# Fitting a helical minibinder to holo-[acyl-carrier-protein] synthase

A surface that mixes oily and charged side chains sets a binder two tasks at once: shield the nonpolar groups from water, and avoid burying charges without partners. The site considered here, on holo-[acyl-carrier-protein] synthase from unclassified Candidatus Omnitrophota, is such a surface. It is mostly helical, with aromatic and aliphatic residues lying among lysines and arginines.

Target sequence: MVIGVGVDIVKVVRVKKIVEEWGDVFLNRIFSKEELDSFYRGKIYYQQIAGRFAAKEAIMKAIPQRYGIWFKDIIILHHPDGAPYCKFTKDIEIEIFISITHIEEYAIACVVAQKGS

Starting minibinder, 93 residues: LEELYRMLDSVEDIEELRLIAPVAAEEINEAPPEEVTKDVAQQLIERQLVFVDRFLSGAAAERQREILAEVPKSGDLKEAVMESFPALWWNAN

Folding the sequences together gives this model.
Amino acid sequence: MVIGVGVDIVKVVRVKKIVEEWGDVFLNRIFSKEELDSFYRGKIYYQQIAGRFAAKEAIMKAIPQRYGIWFKDIIILHHPDGAPYCKFTKDIEIEIFISITHIEEYAIACVVAQKGS
Amino acid sequence: LEELYRMLDSVEDIEELRLIAPVAAEEINEAPPEEVTKDVAQQLIERQLVFVDRFLSGAAAERQREILAEVPKSGDLKEAVMESFPALWWNAN
Repeated sequence: MVIGVGVDIVKVVRVKKIVEEWGDVFLNRIFSKEELDSFYRGKIYYQQIAGRFAAKEAIMKAIPQRYGIWFKDIIILHHPDGAPYCKFTKDIEIEIFISITHIEEYAIACVVAQKGS
Repeated sequence: LEELYRMLDSVEDIEELRLIAPVAAEEINEAPPEEVTKDVAQQLIERQLVFVDRFLSGAAAERQREILAEVPKSGDLKEAVMESFPALWWNAN
């Protein structure tokens, strides 16, 4: 049963500004070490960060607030084929389906939350 | 916490606020309770009130102001001020 849908859009330039100014102060509070180790370095670095941030916001919008899910509770990684997936640091019986895309200026994430598949 | 003040003071728009509010929540959560004094909490409240005045309106602004008014009355000051930042994030969305 679908219990929620979330969508979010993030400006890459805002993420770039914050990461360049604050670095690990920002990154370590939003992302787990596992997530940070998975970021590709290169031209899409800030787009990746923006996309995963948008995905975390979309997940929180898709899940009822009573679950108390916050940024560090969500771990977003990619399968070998590149598809994103979510796992939680808490024991939650919610299935999360994620799509992330970026263009030069924006990253967009769309999420469906399901329970009792 | 001094770096948190500088970070909050650097926020220029609602999109940056959404990026920074989670950082503030985590910084406060990890601080020792004795460092979140009444003066520190007041400094964090005042900065949030600036954000409310600059970036929020209507019901979202009223909800955040109500939350902030209750922080000094809490029996657990650190937890109250920490939780006001996730609330700010929600009211900014």

All structures and outcomes below are computed predictions, and none has been tested in the laboratory. Each step makes one or two substitutions in the parent, the best binder so far, and only a superior variant replaces it.

## Step 1: E to L at position 12

Changing E to L at position 12 gives a variant far inferior by the score. In the parent, this loop glutamate forms a salt bridge with the target's K17. With leucine, the binder has no reliably predicted placement, so there are no new contacts to read. One possibility is that a sizeable nonpolar side chain is ill suited to this charged edge of the site.

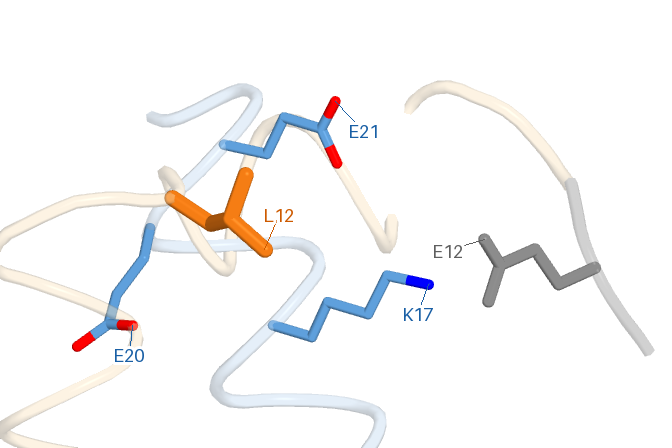
E to L at position 12, overlaid on the parent's pose, with the old side chain in gray, the new one in orange and target residues K17, E20 and E21 in blue. Here and below, any dashes link polar atoms that lie close in one sampled model; the text counts only contacts that most of the models share.

## Step 2: I to D at position 20

With I to D at position 20, the design is markedly inferior to the parent. The isoleucine, in helix 2, rests against the target's I18, while the variant cannot be positioned with confidence. Aspartate holds water tightly, and bringing its charge against a hydrocarbon side chain probably costs that hydration with little in return.

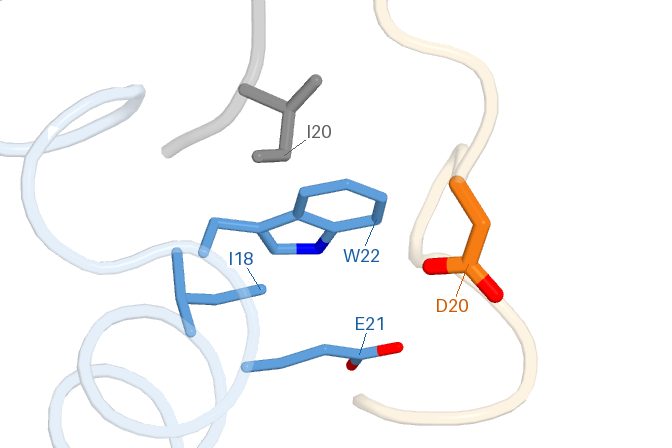
I to D at position 20, overlaid on the parent's pose, beside target residues I18, E21 and W22.

## Step 3: E to S at position 12

Substituting E to S at position 12 leaves the score about level, and the parent stays. The salt bridge to the target's K17 dwindles to a glancing contact. That bridge therefore seems dispensable, and the result of step 1 more likely reflects the arrival of leucine than the loss of glutamate.

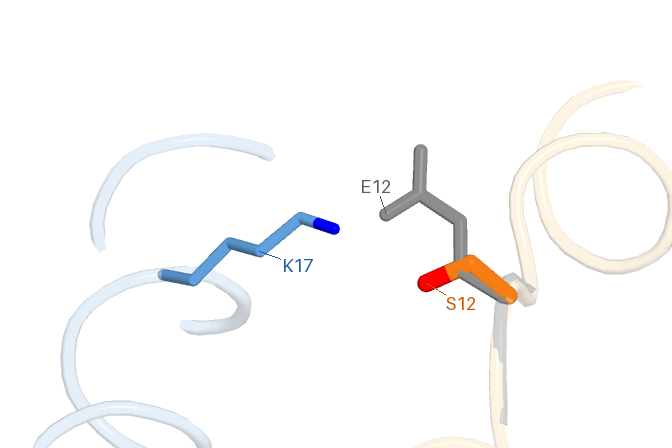
E to S at position 12, with the target's K17.

## Step 4: E to P at position 12 and R to Y at position 18

Together, E to P at position 12 and R to Y at position 18 are inferior by the score. Proline gives up the loop's bridge to the target's K17 and only grazes R14 and K17. In helix 2, tyrosine trades a salt bridge with the target's E57 for faint contact with F53 and E57. The binder's L19 also loses touch with the target's V15. Lost charge pairing or a stiffened loop could be responsible, but the two substitutions cannot be judged separately.

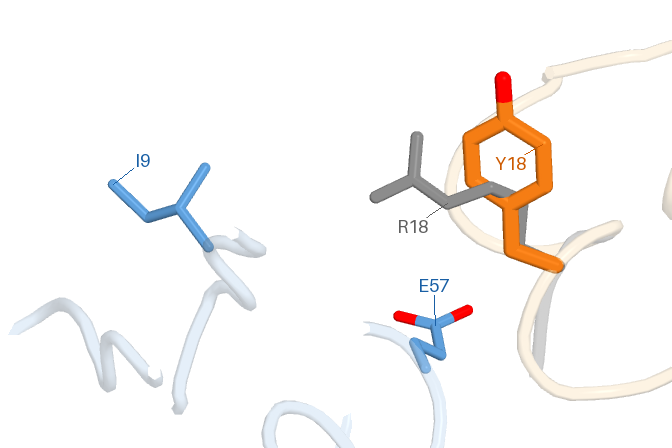
R to Y at position 18, with target residues I9 and E57.

## Step 5: M to V at position 7

The score places M to V at position 7 as inferior to the parent. From helix 1, methionine reaches both W22 and V25 of the target, whereas valine meets only W22. The smaller side chain plausibly covers too little of this nonpolar patch.

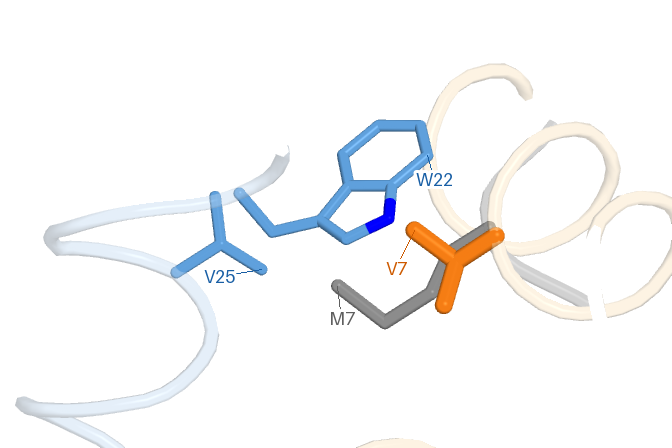
M to V at position 7, with target residues W22 and V25.

## Step 6: E to Y at position 30

E to Y at position 30 is inferior by a wide margin. The parent's glutamate, in helix 2, lies along the target's R29 and pairs with its charge. Tyrosine is bulkier and neutral, and either property may hurt, although without a dependable model of the complex the cause stays uncertain.

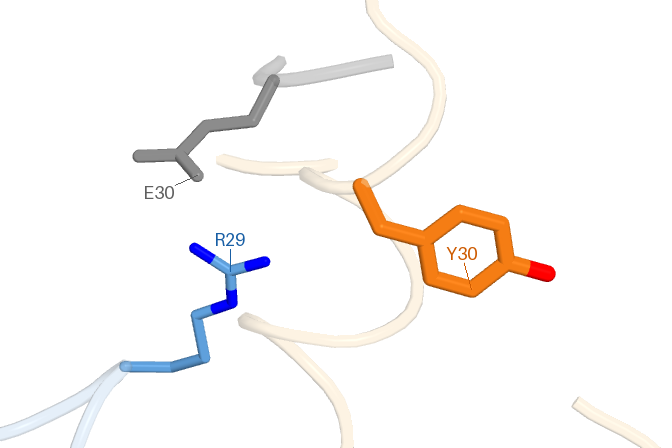
E to Y at position 30, overlaid on the parent's pose, near the target's R29.

## Step 7: E to I at position 27

The variant with E to I at position 27 is superior by the score and becomes the parent. This helix 2 position exchanges a salt bridge with the target's R29 for close packing against the same residue, and the binder's V23 gains contact with the target's V25. Arginine has a hydrocarbon stem as well as a charged tip. With the binder's E30 still pairing with the tip, a nonpolar neighbor may be more useful than another acid.

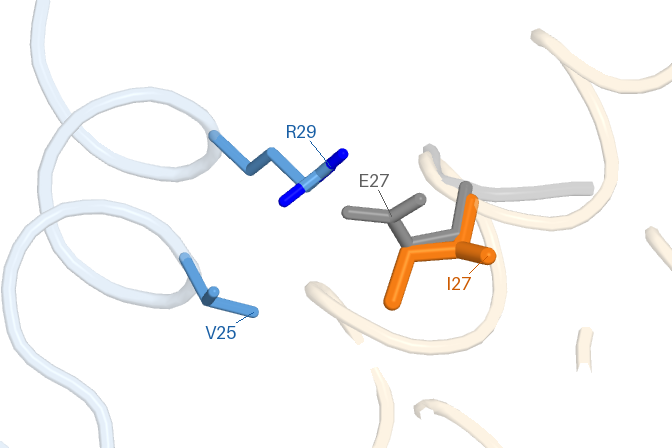
E to I at position 27, with target residues V25 and R29.

## Step 8: M to H at position 7 and P to R at position 22

Combining M to H at position 7 with P to R at position 22 makes the design greatly inferior. In the parent, M7 lies against the target's W22 and V25, and P22, in helix 2, nestles among the target's I30, W70 and F71. No trustworthy arrangement emerges for the variant. Both substitutions bring polar groups to nonpolar patches, and arginine adds considerable bulk, so either could be at fault.

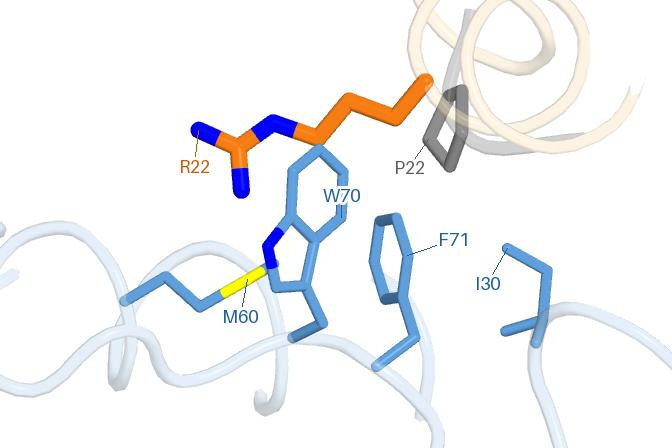
P to R at position 22, with target residues I30, M60, W70 and F71.

## Step 9: E to D at position 16

E to D at position 16 proves inferior by the score. The helix 2 glutamate runs alongside the target's R14 and K17 and forms a salt bridge with K17. Aspartate bridges to both but loses the packing. Meanwhile, the target's R14 gains the binder's E12 as a charge partner and loses E15. The longer side chain apparently provides a fit that charge alone cannot replace.

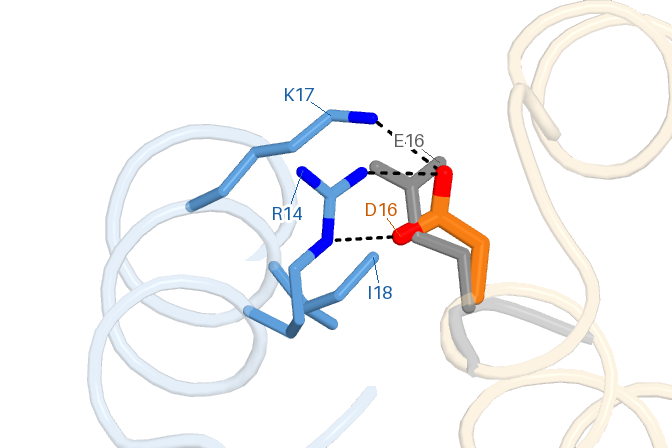
E to D at position 16, with target residues R14, K17 and I18.

## Step 10: W to Y at position 89

After W to Y at position 89, the score is essentially unchanged, so tryptophan stays. Either residue, projecting from helix 5, hydrogen bonds to the target's E57 and sits against E57, M60, W70 and F71. An aromatic ring bearing a hydrogen bond donor seems sufficient here.

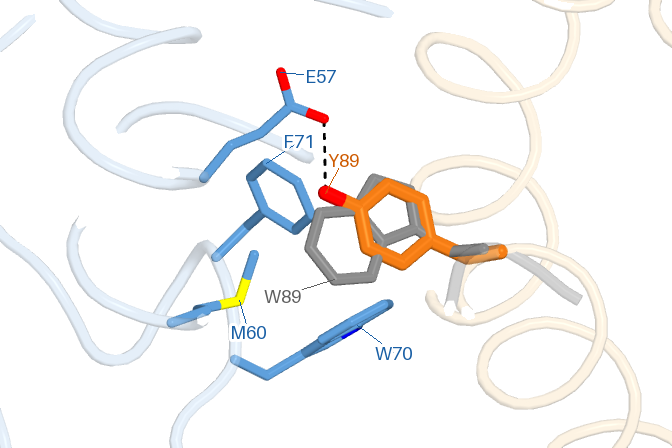
W to Y at position 89, with target residues E57, M60, W70 and F71.

## Step 11: N to Q at position 93

N to Q at position 93 is superior by the score and is carried forward alongside I27. At the binder's C terminus, asparagine lies against the target's K61 and hydrogen bonds to it, while the longer glutamine hardly meets that lysine. The contacts do not explain this gain.

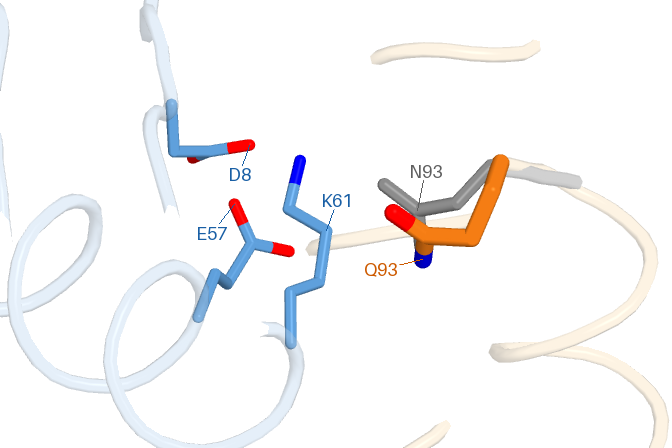
N to Q at position 93, with target residues D8, E57 and K61.

## Step 12: L to F at position 19 and W to N at position 90

A far inferior design results from L to F at position 19 with W to N at position 90. In helix 2, phenylalanine keeps leucine's contacts with the target's R14, V15, I18, F26 and F53 and adds V10. In helix 5, asparagine offers only a hydrogen bond to the target's Q65, where tryptophan covers M60, K61 and Q65.

Other contacts shift too. The binder's R18 gains salt bridges to the target's D8 and E57 and a hydrogen bond to the I9 backbone. The binder's D13 and E16 stop resting against the target's R14, and its E15 loses the bridge to K11. Crowding at position 19 or lost coverage at 90 may be the cause; in either case, new contacts do not guarantee improvement.

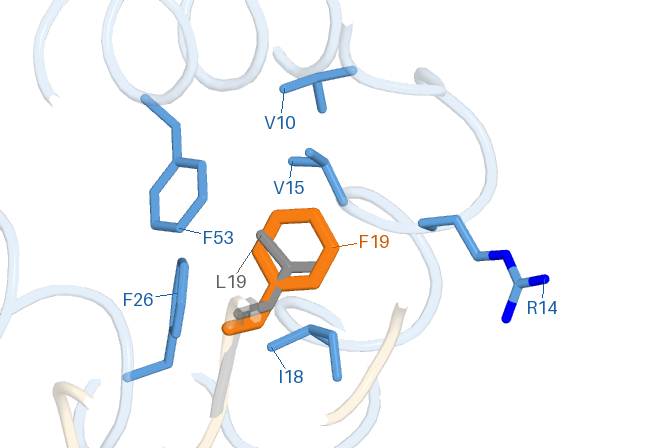
L to F at position 19, with target residues V10, R14, V15, I18, F26 and F53.

## Step 13: E to R at position 30

By the score, E to R at position 30 is inferior to the parent. The salt bridge to the target's R29 gives way to a positive charge close to both R29 and K72, making repulsion a likely contributor. Taken with step 6, this suggests that the position prefers an acid.

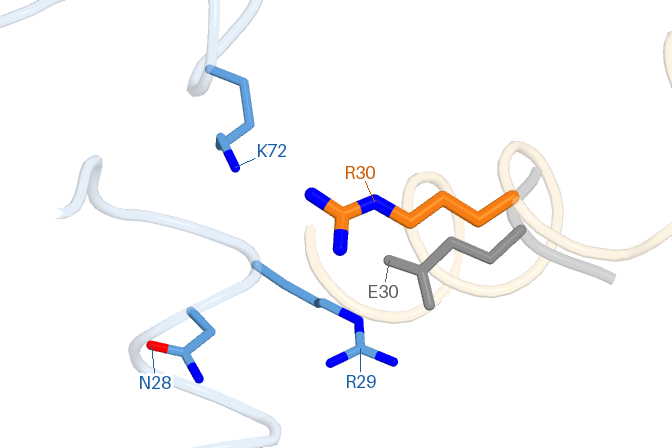
E to R at position 30, with target residues N28, R29 and K72.

## Step 14: I to L at position 20 and P to Q at position 86

Pairing I to L at position 20 with P to Q at position 86 yields a superior design, and both substitutions join the parent. Leucine keeps the contact with the target's I18, and glutamine, in helix 5, keeps that with W70. The binder's M7 and D13 lose their packing against the target's V25 and R14, respectively, so the contacts offer no clear reason for the gain. Both new residues favor helices more than those they replace, which may help, but neither can be credited alone.

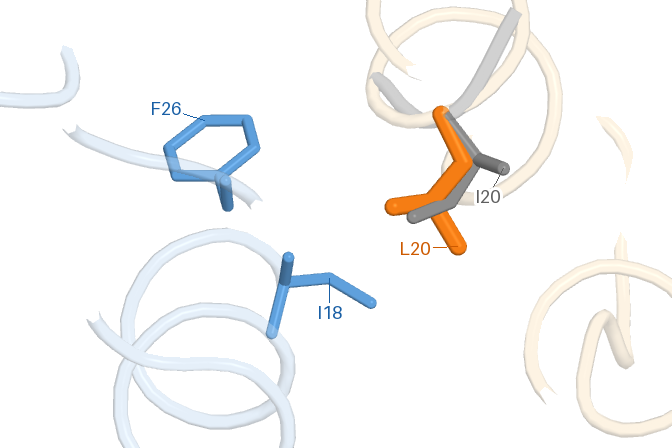
I to L at position 20, with target residues I18 and F26.

## Step 15: W to R at position 90

W to R at position 90 scores on a par with the parent and is not kept. Arginine retains tryptophan's contact with the target's Q65 but not those with M60 and K61. The large ring thus appears optional, which casts some suspicion on phenylalanine in step 12, though asparagine need not behave like arginine.

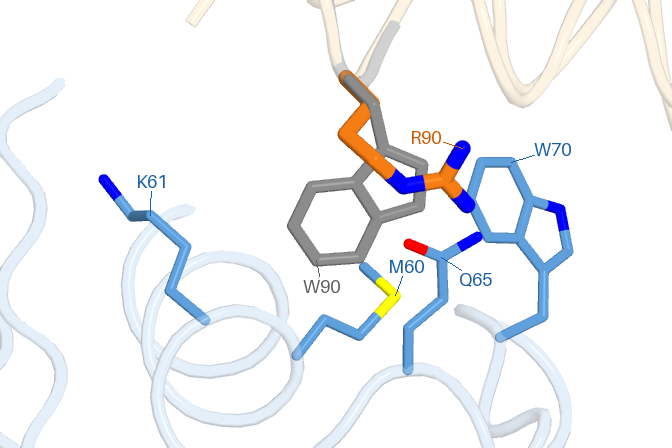
W to R at position 90, with target residues M60, K61, Q65 and W70.

## Step 16: L to D at position 19 and I to R at position 27

With L to D at position 19 and I to R at position 27, the variant is far inferior by the score. The parent's leucine fits among the target's R14, V15, F26 and F53. Aspartate bridges to R14 and touches I18 and F53, but sits near the target's negative E57. Arginine, like isoleucine, lies against the target's R29, but now brings a like charge. The binder's E12 and D13 also lose their bridges to the target's K17 and R14, and its E15 no longer leans on K11. Both substitutions plausibly add repulsion, and aspartate probably also pays for entering a largely nonpolar pocket.

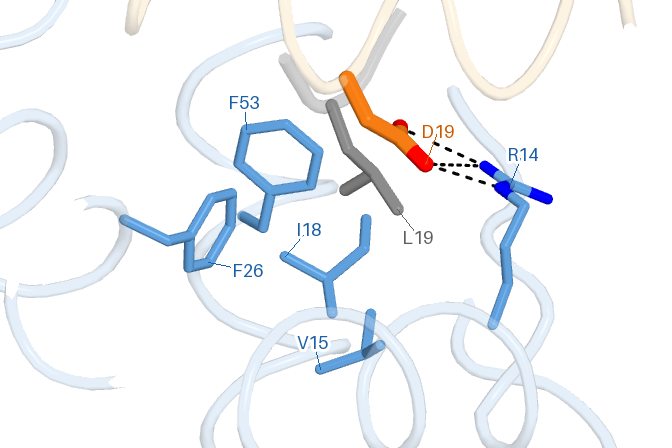
L to D at position 19, with target residues R14, V15, I18, F26 and F53.

## Step 17: M to I at position 7

The score barely distinguishes M to I at position 7 from the parent, which is retained. Both side chains contact the target's W22. Elsewhere, the binder's E3 picks up the target's V25, while the binder's V23 loses V25 and R29. Isoleucine may be tolerated because it is larger than the valine of step 5, or because methionine in this parent no longer has a V25 contact to lose.

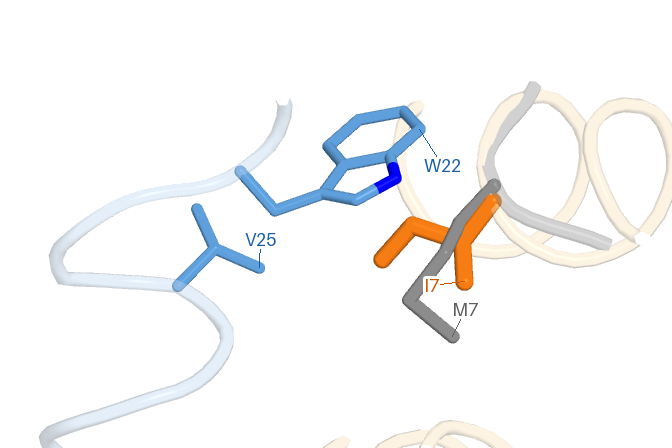
M to I at position 7, with target residues W22 and V25.

## Step 18: L to V at position 19

Changing L to V at position 19 produces an inferior variant. Valine keeps the target's F26 and F53 and meets I18, but no longer reaches R14 or V15. The binder's E16 gains a bridge to the target's R14 and loses contact with I18, while the binder's Q93 settles against K61. Since valine is also nonpolar, the likely shortcoming is that it fills the pocket less completely.

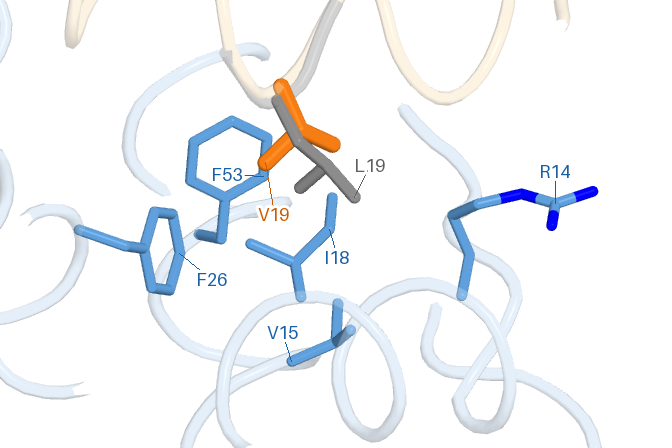
L to V at position 19, with target residues R14, V15, I18, F26 and F53.

## Step 19: Q to M at position 86

Q to M at position 86 is about equivalent by the score, and glutamine stays. Both residues rest against the target's W70, suggesting that the amide group contributes nothing special.

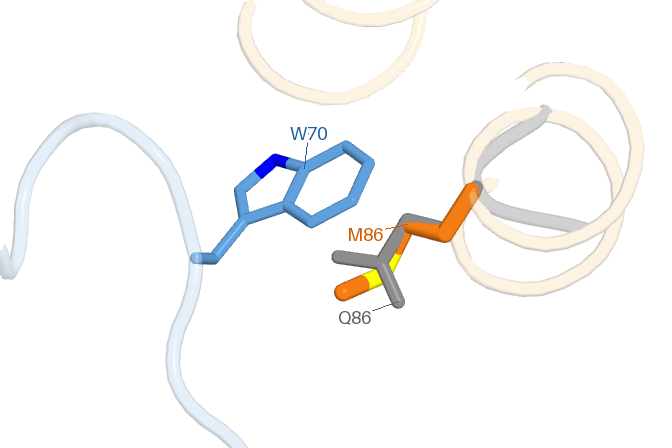
Q to M at position 86, with the target's W70.

## The resulting design

The best design carries I to L at position 20, E to I at position 27, P to Q at position 86 and N to Q at position 93. It is far superior to the starting binder by the score, and its interface is predicted with confidence.

Final sequence: LEELYRMLDSVEDIEELRLLAPVAAEIINEAPPEEVTKDVAQQLIERQLVFVDRFLSGAAAERQREILAEVPKSGDLKEAVMESFQALWWNAQ

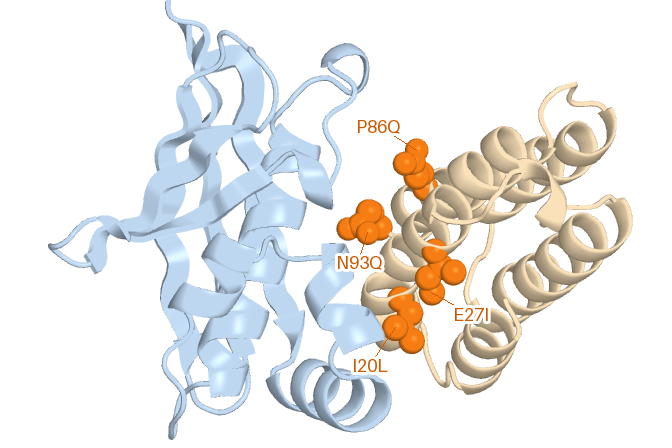
The whole final complex, with the target in pale blue, the binder in pale orange and side chains that differ from the start as orange spheres.

## What this target wants from a binder

The predictions favor a nonpolar face on helix 2, where the binder's L19, L20, P22 and V23 cover the target's V15, I18, F26, I30, F53, W70 and F71. Leucine suits position 19 better than valine, and position 20 appears to need an aliphatic side chain. Around this core, the binder's E15, E16 and E30 pair with the target's K11, R14, K17 and R29, with glutamate preferred over the alternatives tried at 16 and 30. Some salt bridges are expendable, since serine serves at 12 and isoleucine is superior to glutamate at 27.

On the flanks, the modelled interface favors methionine or isoleucine at 7, against the target's W22, and an aromatic hydrogen bond donor at 89, facing the target's E57. Position 86 accepts glutamine or methionine, 90 accepts tryptophan or arginine, and 93 prefers glutamine to asparagine for reasons that are unclear. The predictions argue against charges in the nonpolar core, positive residues beside the target's R29, leucine at 12, tyrosine at 30, and smaller side chains at 7, 16 and 19.